Interviewer: The target is the bacterial small ribosomal subunit protein uS17: MATKAEVTGVVVSSKMEKSVVVAVQRQVRHPLYGKIQRRTSRFVAHNTVDDIKVGDRVSLAETRPLSRRKRWVVTRVIERAK

The starting binder is an antibody Fv: VH: QVQLQESGPGLVKPSETLSLTCTVSGGSIIGRYISAGWIRQPPGKGLEWIGSIYDAENADYNPSLKSRVTISVDTSKNQFSLKMNSMTAADTAVYYCARESEYIDADGIVLPSVIFAYWGQGTLVTVSS VL: QSALTQPPSVSGAPGQRVAISCTGSSANIGGGNDVHWYQQLPRTAPKLLIYGNDQRPSGVPDRFSGSQSGTSASLVITGLQPEDEADYFCQSVDLDLDADVFGTGTKVTVL

The predicted pose of the binder on its target:
Amino acid sequence: MATKAEVTGVVVSSKMEKSVVVAVQRQVRHPLYGKIQRRTSRFVAHNTVDDIKVGDRVSLAETRPLSRRKRWVVTRVIERAK
Amino acid sequence: QVQLQESGPGLVKPSETLSLTCTVSGGSIIGRYISAGWIRQPPGKGLEWIGSIYDAENADYNPSLKSRVTISVDTSKNQFSLKMNSMTAADTAVYYCARESEYIDADGIVLPSVIFAYWGQGTLVTVSS
Amino acid sequence: QSALTQPPSVSGAPGQRVAISCTGSSANIGGGNDVHWYQQLPRTAPKLLIYGNDQRPSGVPDRFSGSQSGTSASLVITGLQPEDEADYFCQSVDLDLDADVFGTGTKVTVL
């Protein structure tokens, strides 16, 4: 079964033309202590949503490469920044 | 194991075009998590990324070189190439081909970072009359 | 362009600890882009040493470690050995340039 990865995160940069940088928090189990540890990775995503801004919470889906680094697309804004 | 080998002329005259080929064995050149590129190093100096090809028709280039660089791939020969126009003495360098990889975290998510995981041995290109 | 600055050289005696800084900006390391490190032994191609700020590929000794904070990253070599004498380069992506950028390079000398 082929599944496309979807992730959610917070926009941390919208300075690039038609792209946003989204901070995605991921959880990794610590091998020694057994605790869940949070790790934040930054994803570059193609953006076609108008008025997207830093702080918006968005959903990303994996897509065909649009450039060597841009392999995600914003699918929707989940929650606008206050 | 993935191995890369550069080939092409070691001497190019000013204003002429450099043409290099990289032959890859033991793996693919491009794919969902795989791309390939060129990096150069002037003698005694640092590394400069030239460009990378990430599918059969599309490449990204260093903006300072973009106007005179073309990278292409021939998947049937498992080769990719560099063409650089209008060579000058400042372009004298060791040229490396490299196969890039993204890395995948423990949860299977492809991280949005490109690493130069495999390198060729490099080929010196001298631009001289 | 050298968007990532490294000291030109560092040195240490065998067994000592040396650290190599890689200083960037908000456009690259400070934007959350990962830092990778390469070791270049004399007259050889660079070899991947550290990826994703702090991950070691198979075959890299645990005396090499990396870290990232703010707009900077660091490579630390503990238990310095003669074979560690090489040039070391950091690398990241610069989002303003839309380009891979390498650091200026650091020569490690083992005394």

What is the site like?

Designer: It spans strands bearing Arg26, Arg39, Arg42, Phe43, Glu62 and Trp72, and a loop that includes Pro65, Arg68, Arg69 and Arg71. Target residues have no prefix, while H: and L: mark the binder's heavy and light chains, each numbered sequentially. All structures and binding effects here are computed predictions, not measurements.

Interviewer: What happens with H:E100P and H:P112V, both in CDR-H3?

Designer: The variant underperforms the starting design in silico. Neither can be placed reliably on the target, so contacts offer no explanation. The start remains the parent sequence, meaning the best design so far.

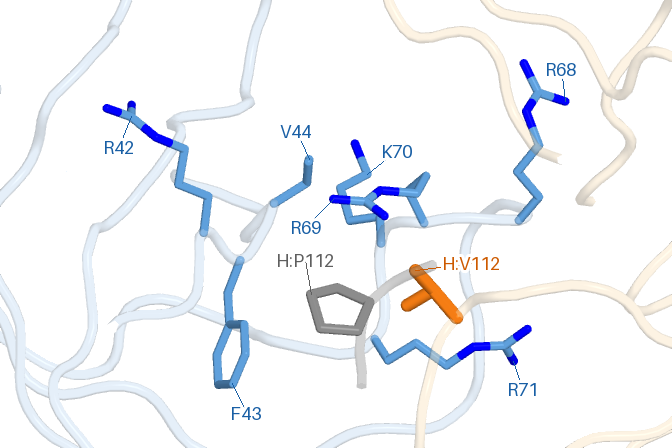
H:P112V is shown near Arg42, Phe43, Arg68 and Arg69, with the old side chain gray, the new one orange and target residues blue. Throughout, dashed lines are the polar contacts of just the one model drawn; the discussion ignores those that don't recur across predictions.

Interviewer: And H:Y54W in CDR-H2, with H:E102Y in CDR-H3?

Designer: That pair far outperforms the parent sequence and is kept. A credible pose appears, with H:Trp54 lying along Pro65 through Arg68. H:Tyr102 rests against Arg68 and Arg71, hydrogen-bonding to Arg71 and the Arg68 backbone. Broad rings seem to suit this loop, though neither edit can take sole credit.

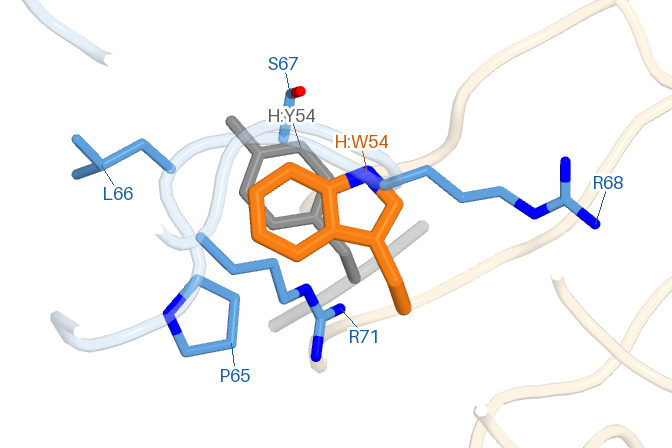
H:Y54W is shown with Pro65, Leu66, Ser67, Arg68 and Arg71.

Interviewer: What about H:W54E and H:D60Q in CDR-H2?

Designer: They underperform. H:Glu54 gains a salt bridge to Arg71 but retains only Pro65 from the tryptophan's footprint. H:Gln60 touches Ser67 and Arg68 without the aspartate's hydrogen bond to the Arg68 backbone, and packing on Glu62 is lost elsewhere. The new charge pair apparently cannot compensate.

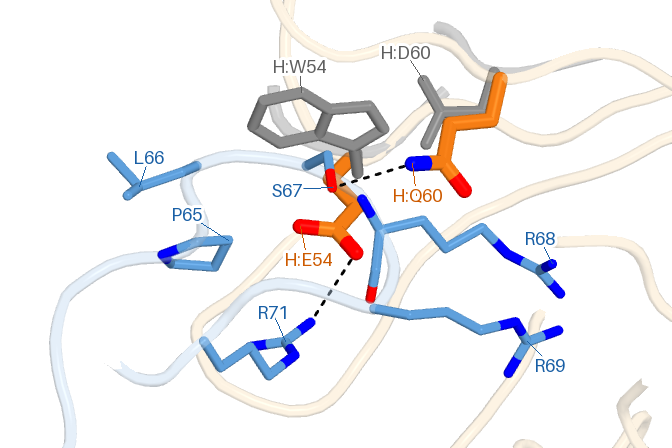
H:W54E and H:D60Q appear beside Pro65, Ser67, Arg68 and Arg71.

Interviewer: How does H:Y102F fare alone?

Designer: It underperforms in silico. Phenylalanine still lies against Arg68 and Arg71, but the hydrogen bonds to them disappear. Although the H:Pro112 backbone gains a bond to Arg69, the result suggests that the tyrosine hydroxyl matters.

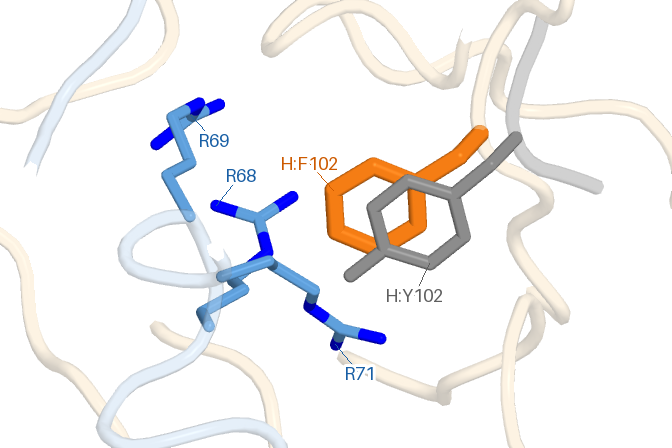
H:Y102F is drawn with Arg68, Arg69 and Arg71.

Interviewer: And L:G31Q, in CDR-L1?

Designer: This variant underperforms too. Glycine only grazes Thr40, Ser41 and Arg42, whereas glutamine makes a backbone hydrogen bond to Arg42, and L:Asp96 pairs with Lys15. However, the heavy chain loses packing against Glu62 and Trp72, which may outweigh those gains.

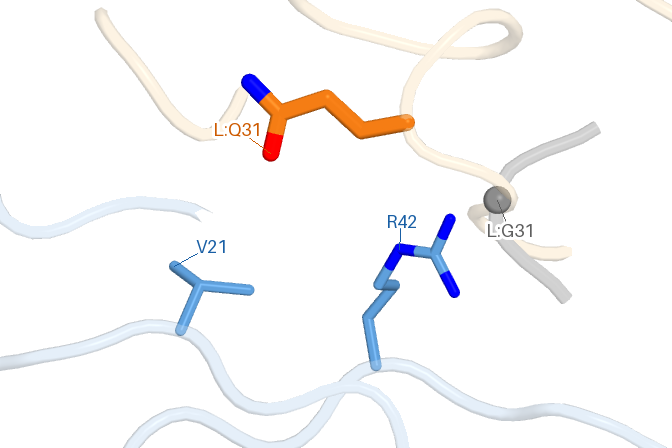
L:G31Q appears with Val21 and Arg42.

Interviewer: What about H:V114A in CDR-H3, with L:G31A?

Designer: It underperforms by a wide margin, and the pose becomes uncertain. In the parent sequence H:Val114 sits against Arg68, while L:Gly31 skims the strand around Ser41. Shortening the valine may remove support for Arg68, but the edits cannot be separated.

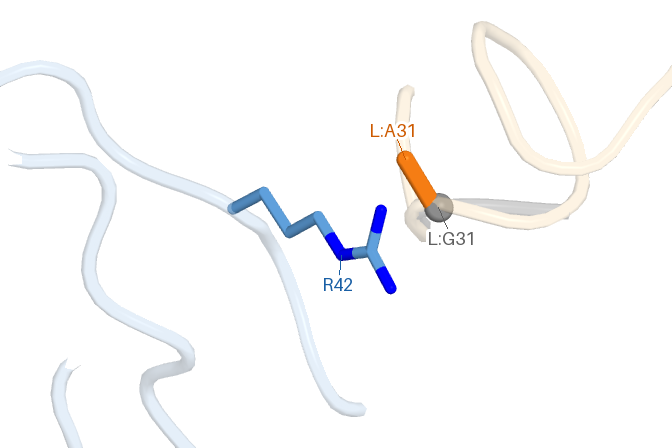
L:G31A is shown near Arg42, with the variant laid onto the parent sequence's pose.

Interviewer: And H:E100Q with H:L111E, in CDR-H3?

Designer: Together they underperform severely, leaving no dependable pose. H:Glu100 normally forms a salt bridge with Arg68, and H:Leu111 contacts Arg26 and Phe43. Neutralizing the acid could hurt, as could putting a charge against the phenylalanine.

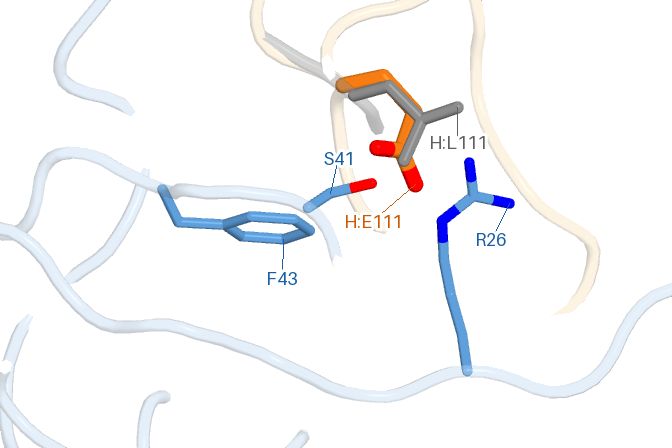
H:L111E is shown near Arg26, Ser41 and Phe43, with the variant laid onto the parent sequence's pose.

Interviewer: What comes of H:D107N in CDR-H3 and L:N33E in CDR-L1?

Designer: They outperform the parent sequence, and both carry forward. Each old residue hardly reaches the target. Now H:Asn107 hydrogen-bonds to the Gln27 backbone, and L:Glu33 forms a salt bridge with Arg42, which also bonds to the L:Ser26 backbone. An amide can donate a hydrogen bond and an acid complements arginine, so either edit could help.

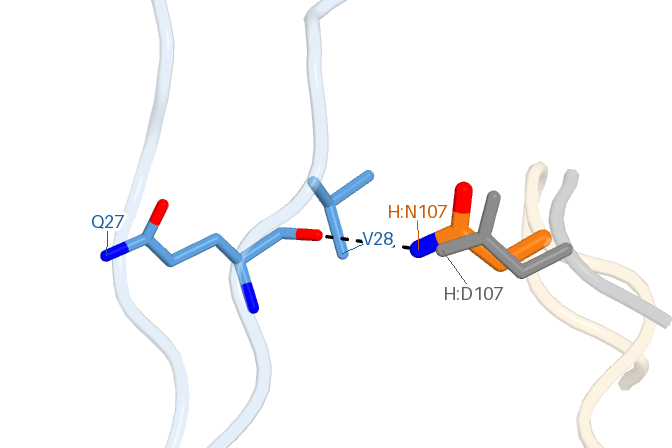
H:D107N is drawn beside Gln27 and Val28.

Interviewer: And L:D100E, in CDR-L3?

Designer: It roughly ties in silico and is not adopted. Aspartate pairs with Arg68 and Arg69, while the longer glutamate pairs only with Arg68. That may be the more important partner.

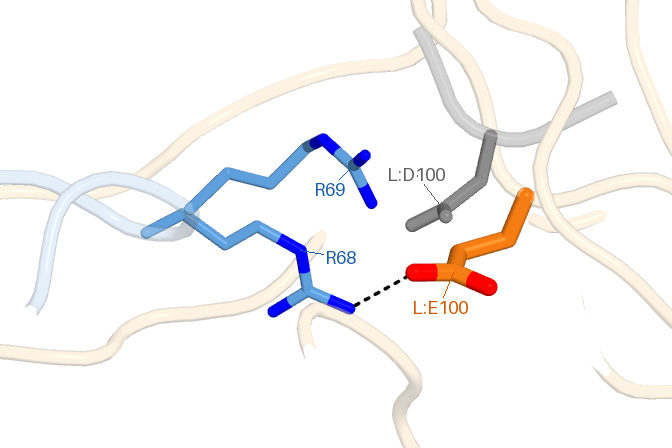
L:D100E appears with Arg68 and Arg69.

Interviewer: What does H:E100R do?

Designer: It underperforms heavily, and no pose can be trusted. The acid that paired with Arg68 becomes a bulkier, positive residue that probably repels it. This isolated edit supports a need for glutamate here, consistent with the variants carrying proline and glutamine.

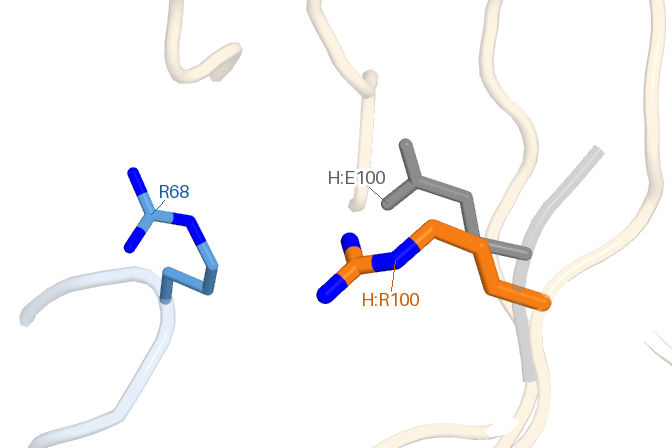
H:E100R is shown with Arg68.

Interviewer: How about H:W54L, with L:L95D in CDR-L3?

Designer: The combination underperforms. H:Leu54 touches Pro65 and Arg68 but gives up Leu66 and Ser67. L:Asp95 trades packing against Arg42 for salt bridges to Arg42 and Arg69, while L:Asp98 loses its own bridge to Arg69. Reduced coverage of the loop is one plausible cause.

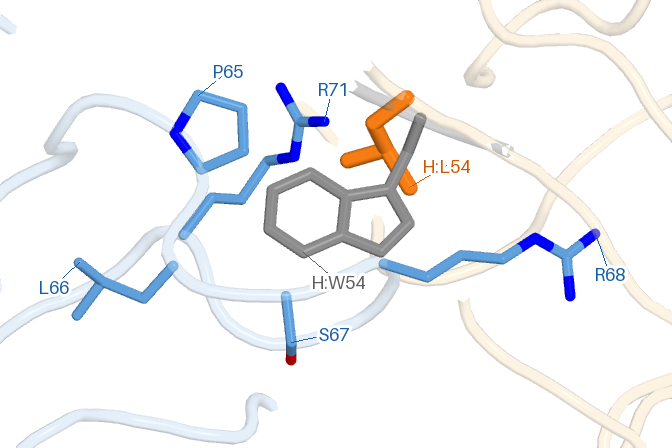
H:W54L is drawn with Pro65, Leu66, Ser67, Arg68 and Arg71.

Interviewer: And L:G31W with L:D34Y, both in CDR-L1?

Designer: This variant outperforms in silico and becomes the parent sequence. Where glycine by now offers a backbone hydrogen bond to Arg42, L:Trp31 covers Val12, Ala23, Thr40 and Arg42. L:Tyr34 leans on Arg39 and hydrogen-bonds to it and Arg26, which the aspartate scarcely reached. Elsewhere, L:Asp54 gains a bond to His30, while the heavy chain loses packing on Val7 and Arg26. The larger rings probably fill unused space over the strands.

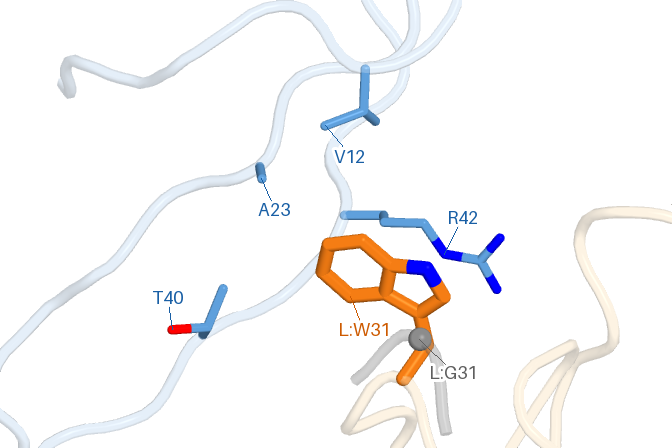
L:G31W appears with Val12, Ala23, Thr40 and Arg42.

Interviewer: What about H:D105H in CDR-H3 and L:G32T in CDR-L1?

Designer: They greatly underperform. H:Asp105 has a salt bridge to Arg26, whereas histidine finds no lasting contact. L:Thr32 presses on Ser41 and Arg42 where glycine only brushed the strand, and H:Tyr33 and H:Tyr102 lose their respective bonds to Glu62 and the Arg68 backbone. The missing charge or a shift caused by threonine could be responsible.

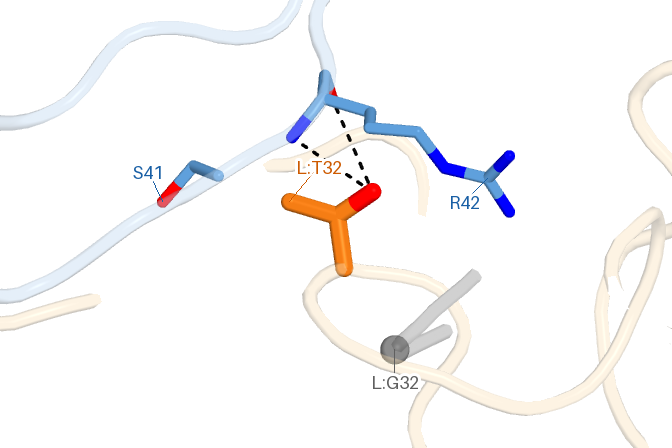
L:G32T is shown near Ser41 and Arg42, with the old binder laid onto the new pose.

Interviewer: And H:S52W in CDR-H2, with L:W31Y?

Designer: That variant also underperforms by a large margin. H:Trp52 touches Arg68 but lacks serine's hydrogen bond to it, and H:Val114 loses its contact there, suggesting crowding. Meanwhile, L:Tyr31 keeps only Arg42 from the patch that tryptophan covered.

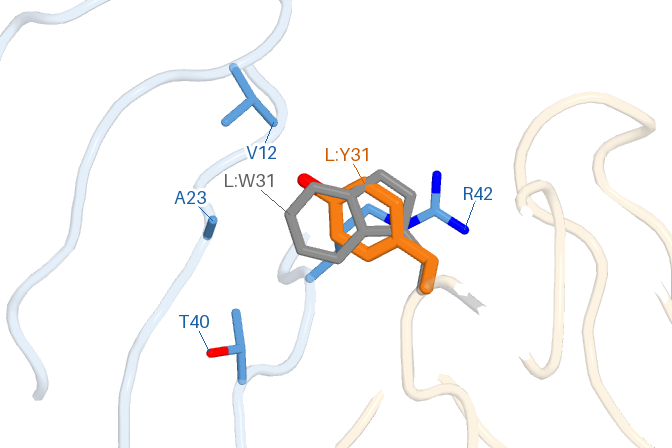
L:W31Y is drawn with Val12, Ala23, Thr40 and Arg42.

Interviewer: How do H:Y102W and L:Y34D fare?

Designer: In silico, they underperform badly. H:Trp102 lies against Pro65 and Arg71 without tyrosine's hydrogen bonds, and L:Asp34 falls short of bonding to Arg26 and Arg39. Bonds from H:Arg32 to Arg71 and from L:Asp54 to His30 also vanish. Both tyrosines seem to combine useful reach with a hydroxyl, though their shares are unresolved.

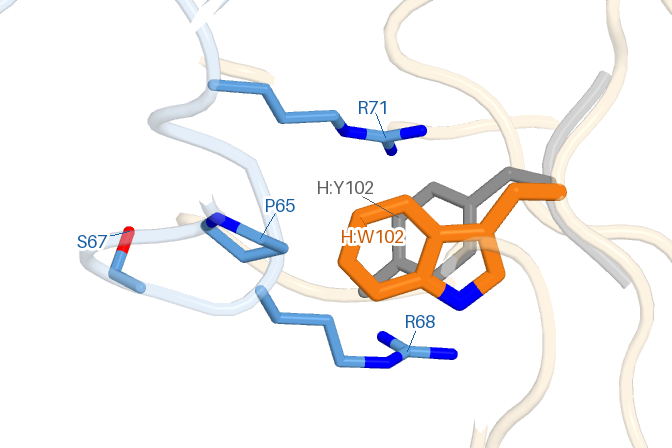
H:Y102W appears beside Pro65, Ser67, Arg68 and Arg71.

Interviewer: What about L:D54L in CDR-L2, with L:D100N?

Designer: The pair sharply underperforms. L:Leu54 exchanges a hydrogen bond to His30 for packing along His30, Pro31 and Leu32. Neutral L:Asn100 loses the salt bridges to Arg68 and Arg69, and Arg68 leaves H:Ser52 and H:Glu100 to pair with H:Asp60 and L:Asp98. Since L:Glu100 is tolerated, lost charge is a reasonable but unproven explanation.

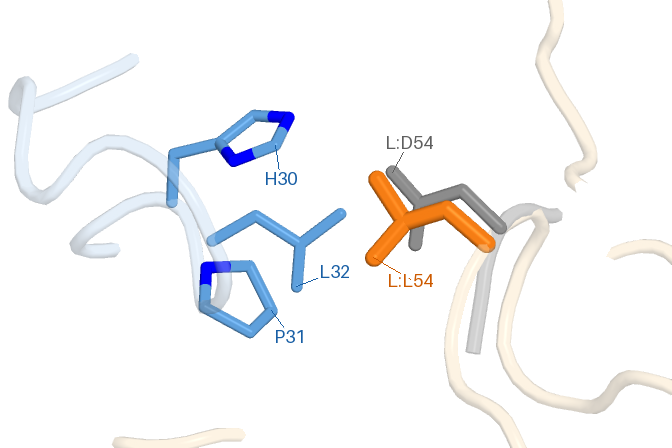
L:D54L is shown with His30, Pro31 and Leu32.

Interviewer: And H:I109L, in CDR-H3?

Designer: It outperforms the parent sequence and is kept. Leucine preserves isoleucine's contacts with Phe43 and Trp72 and also reaches Val7, while H:Pro112 gains contact with Arg42. The two side chains are the same size, so leucine's branching probably fits this hydrophobic patch better.

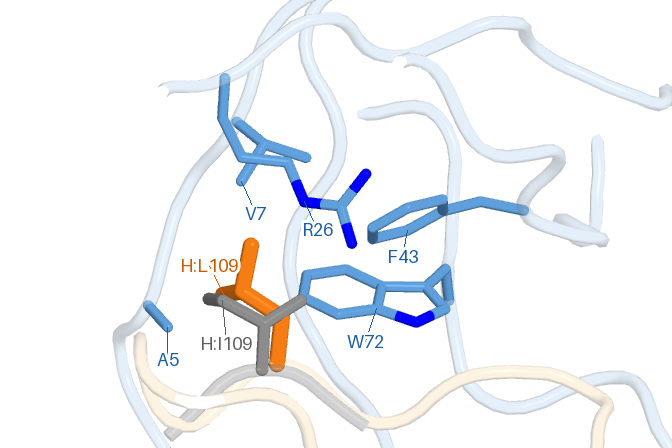
H:I109L is drawn with Ala5, Val7, Arg26, Phe43 and Trp72.

Interviewer: Which design is best overall?

Designer: The one carrying H:Y54W, H:E102Y, H:D107N, H:I109L, L:G31W, L:N33E and L:D34Y. It far outperforms the start in silico and has a confidently predicted interface. Its sequence is: VH: QVQLQESGPGLVKPSETLSLTCTVSGGSIIGRYISAGWIRQPPGKGLEWIGSIWDAENADYNPSLKSRVTISVDTSKNQFSLKMNSMTAADTAVYYCARESYYIDANGLVLPSVIFAYWGQGTLVTVSS VL: QSALTQPPSVSGAPGQRVAISCTGSSANIGWGEYVHWYQQLPRTAPKLLIYGNDQRPSGVPDRFSGSQSGTSASLVITGLQPEDEADYFCQSVDLDLDADVFGTGTKVTVL

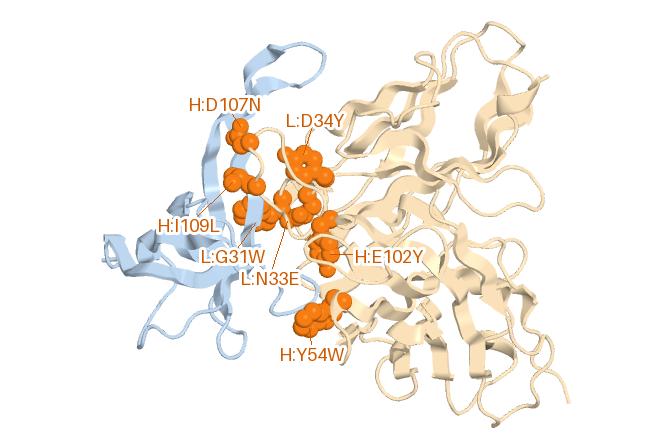
The whole complex is shown with the target pale blue, the binder pale orange and side chains that differ from the start as orange spheres.

Interviewer: So what does this target want from a binder?

Designer: The predictions favor surrounding Arg68 with acids, H:Glu100 and L:Asp100 or L:Glu100, supported by small H:Ser52, H:Asp60 and H:Val114. Along that loop they favor the broad ring of H:Trp54 and the ring and hydroxyl of H:Tyr102.

Over the strands, they favor hydrophobic H:Leu109 and H:Leu111 around Phe43, and L:Trp31 across Val12 and Ala23. The preferred polar partners are H:Asp105 for Arg26, H:Asn107 for the Gln27 backbone, L:Glu33 for Arg42, and L:Tyr34 for Arg26 and Arg39. The evidence is cleanest for H:Glu100, H:Tyr102 and H:Leu109, since most other preferences rest on paired edits.

The predictions disfavor neutralizing or reversing the acids that pair with arginines, crowding Arg68, and shrinking the tryptophans. Even on this arginine-rich surface, variants that trade packing for new salt bridges underperform in silico.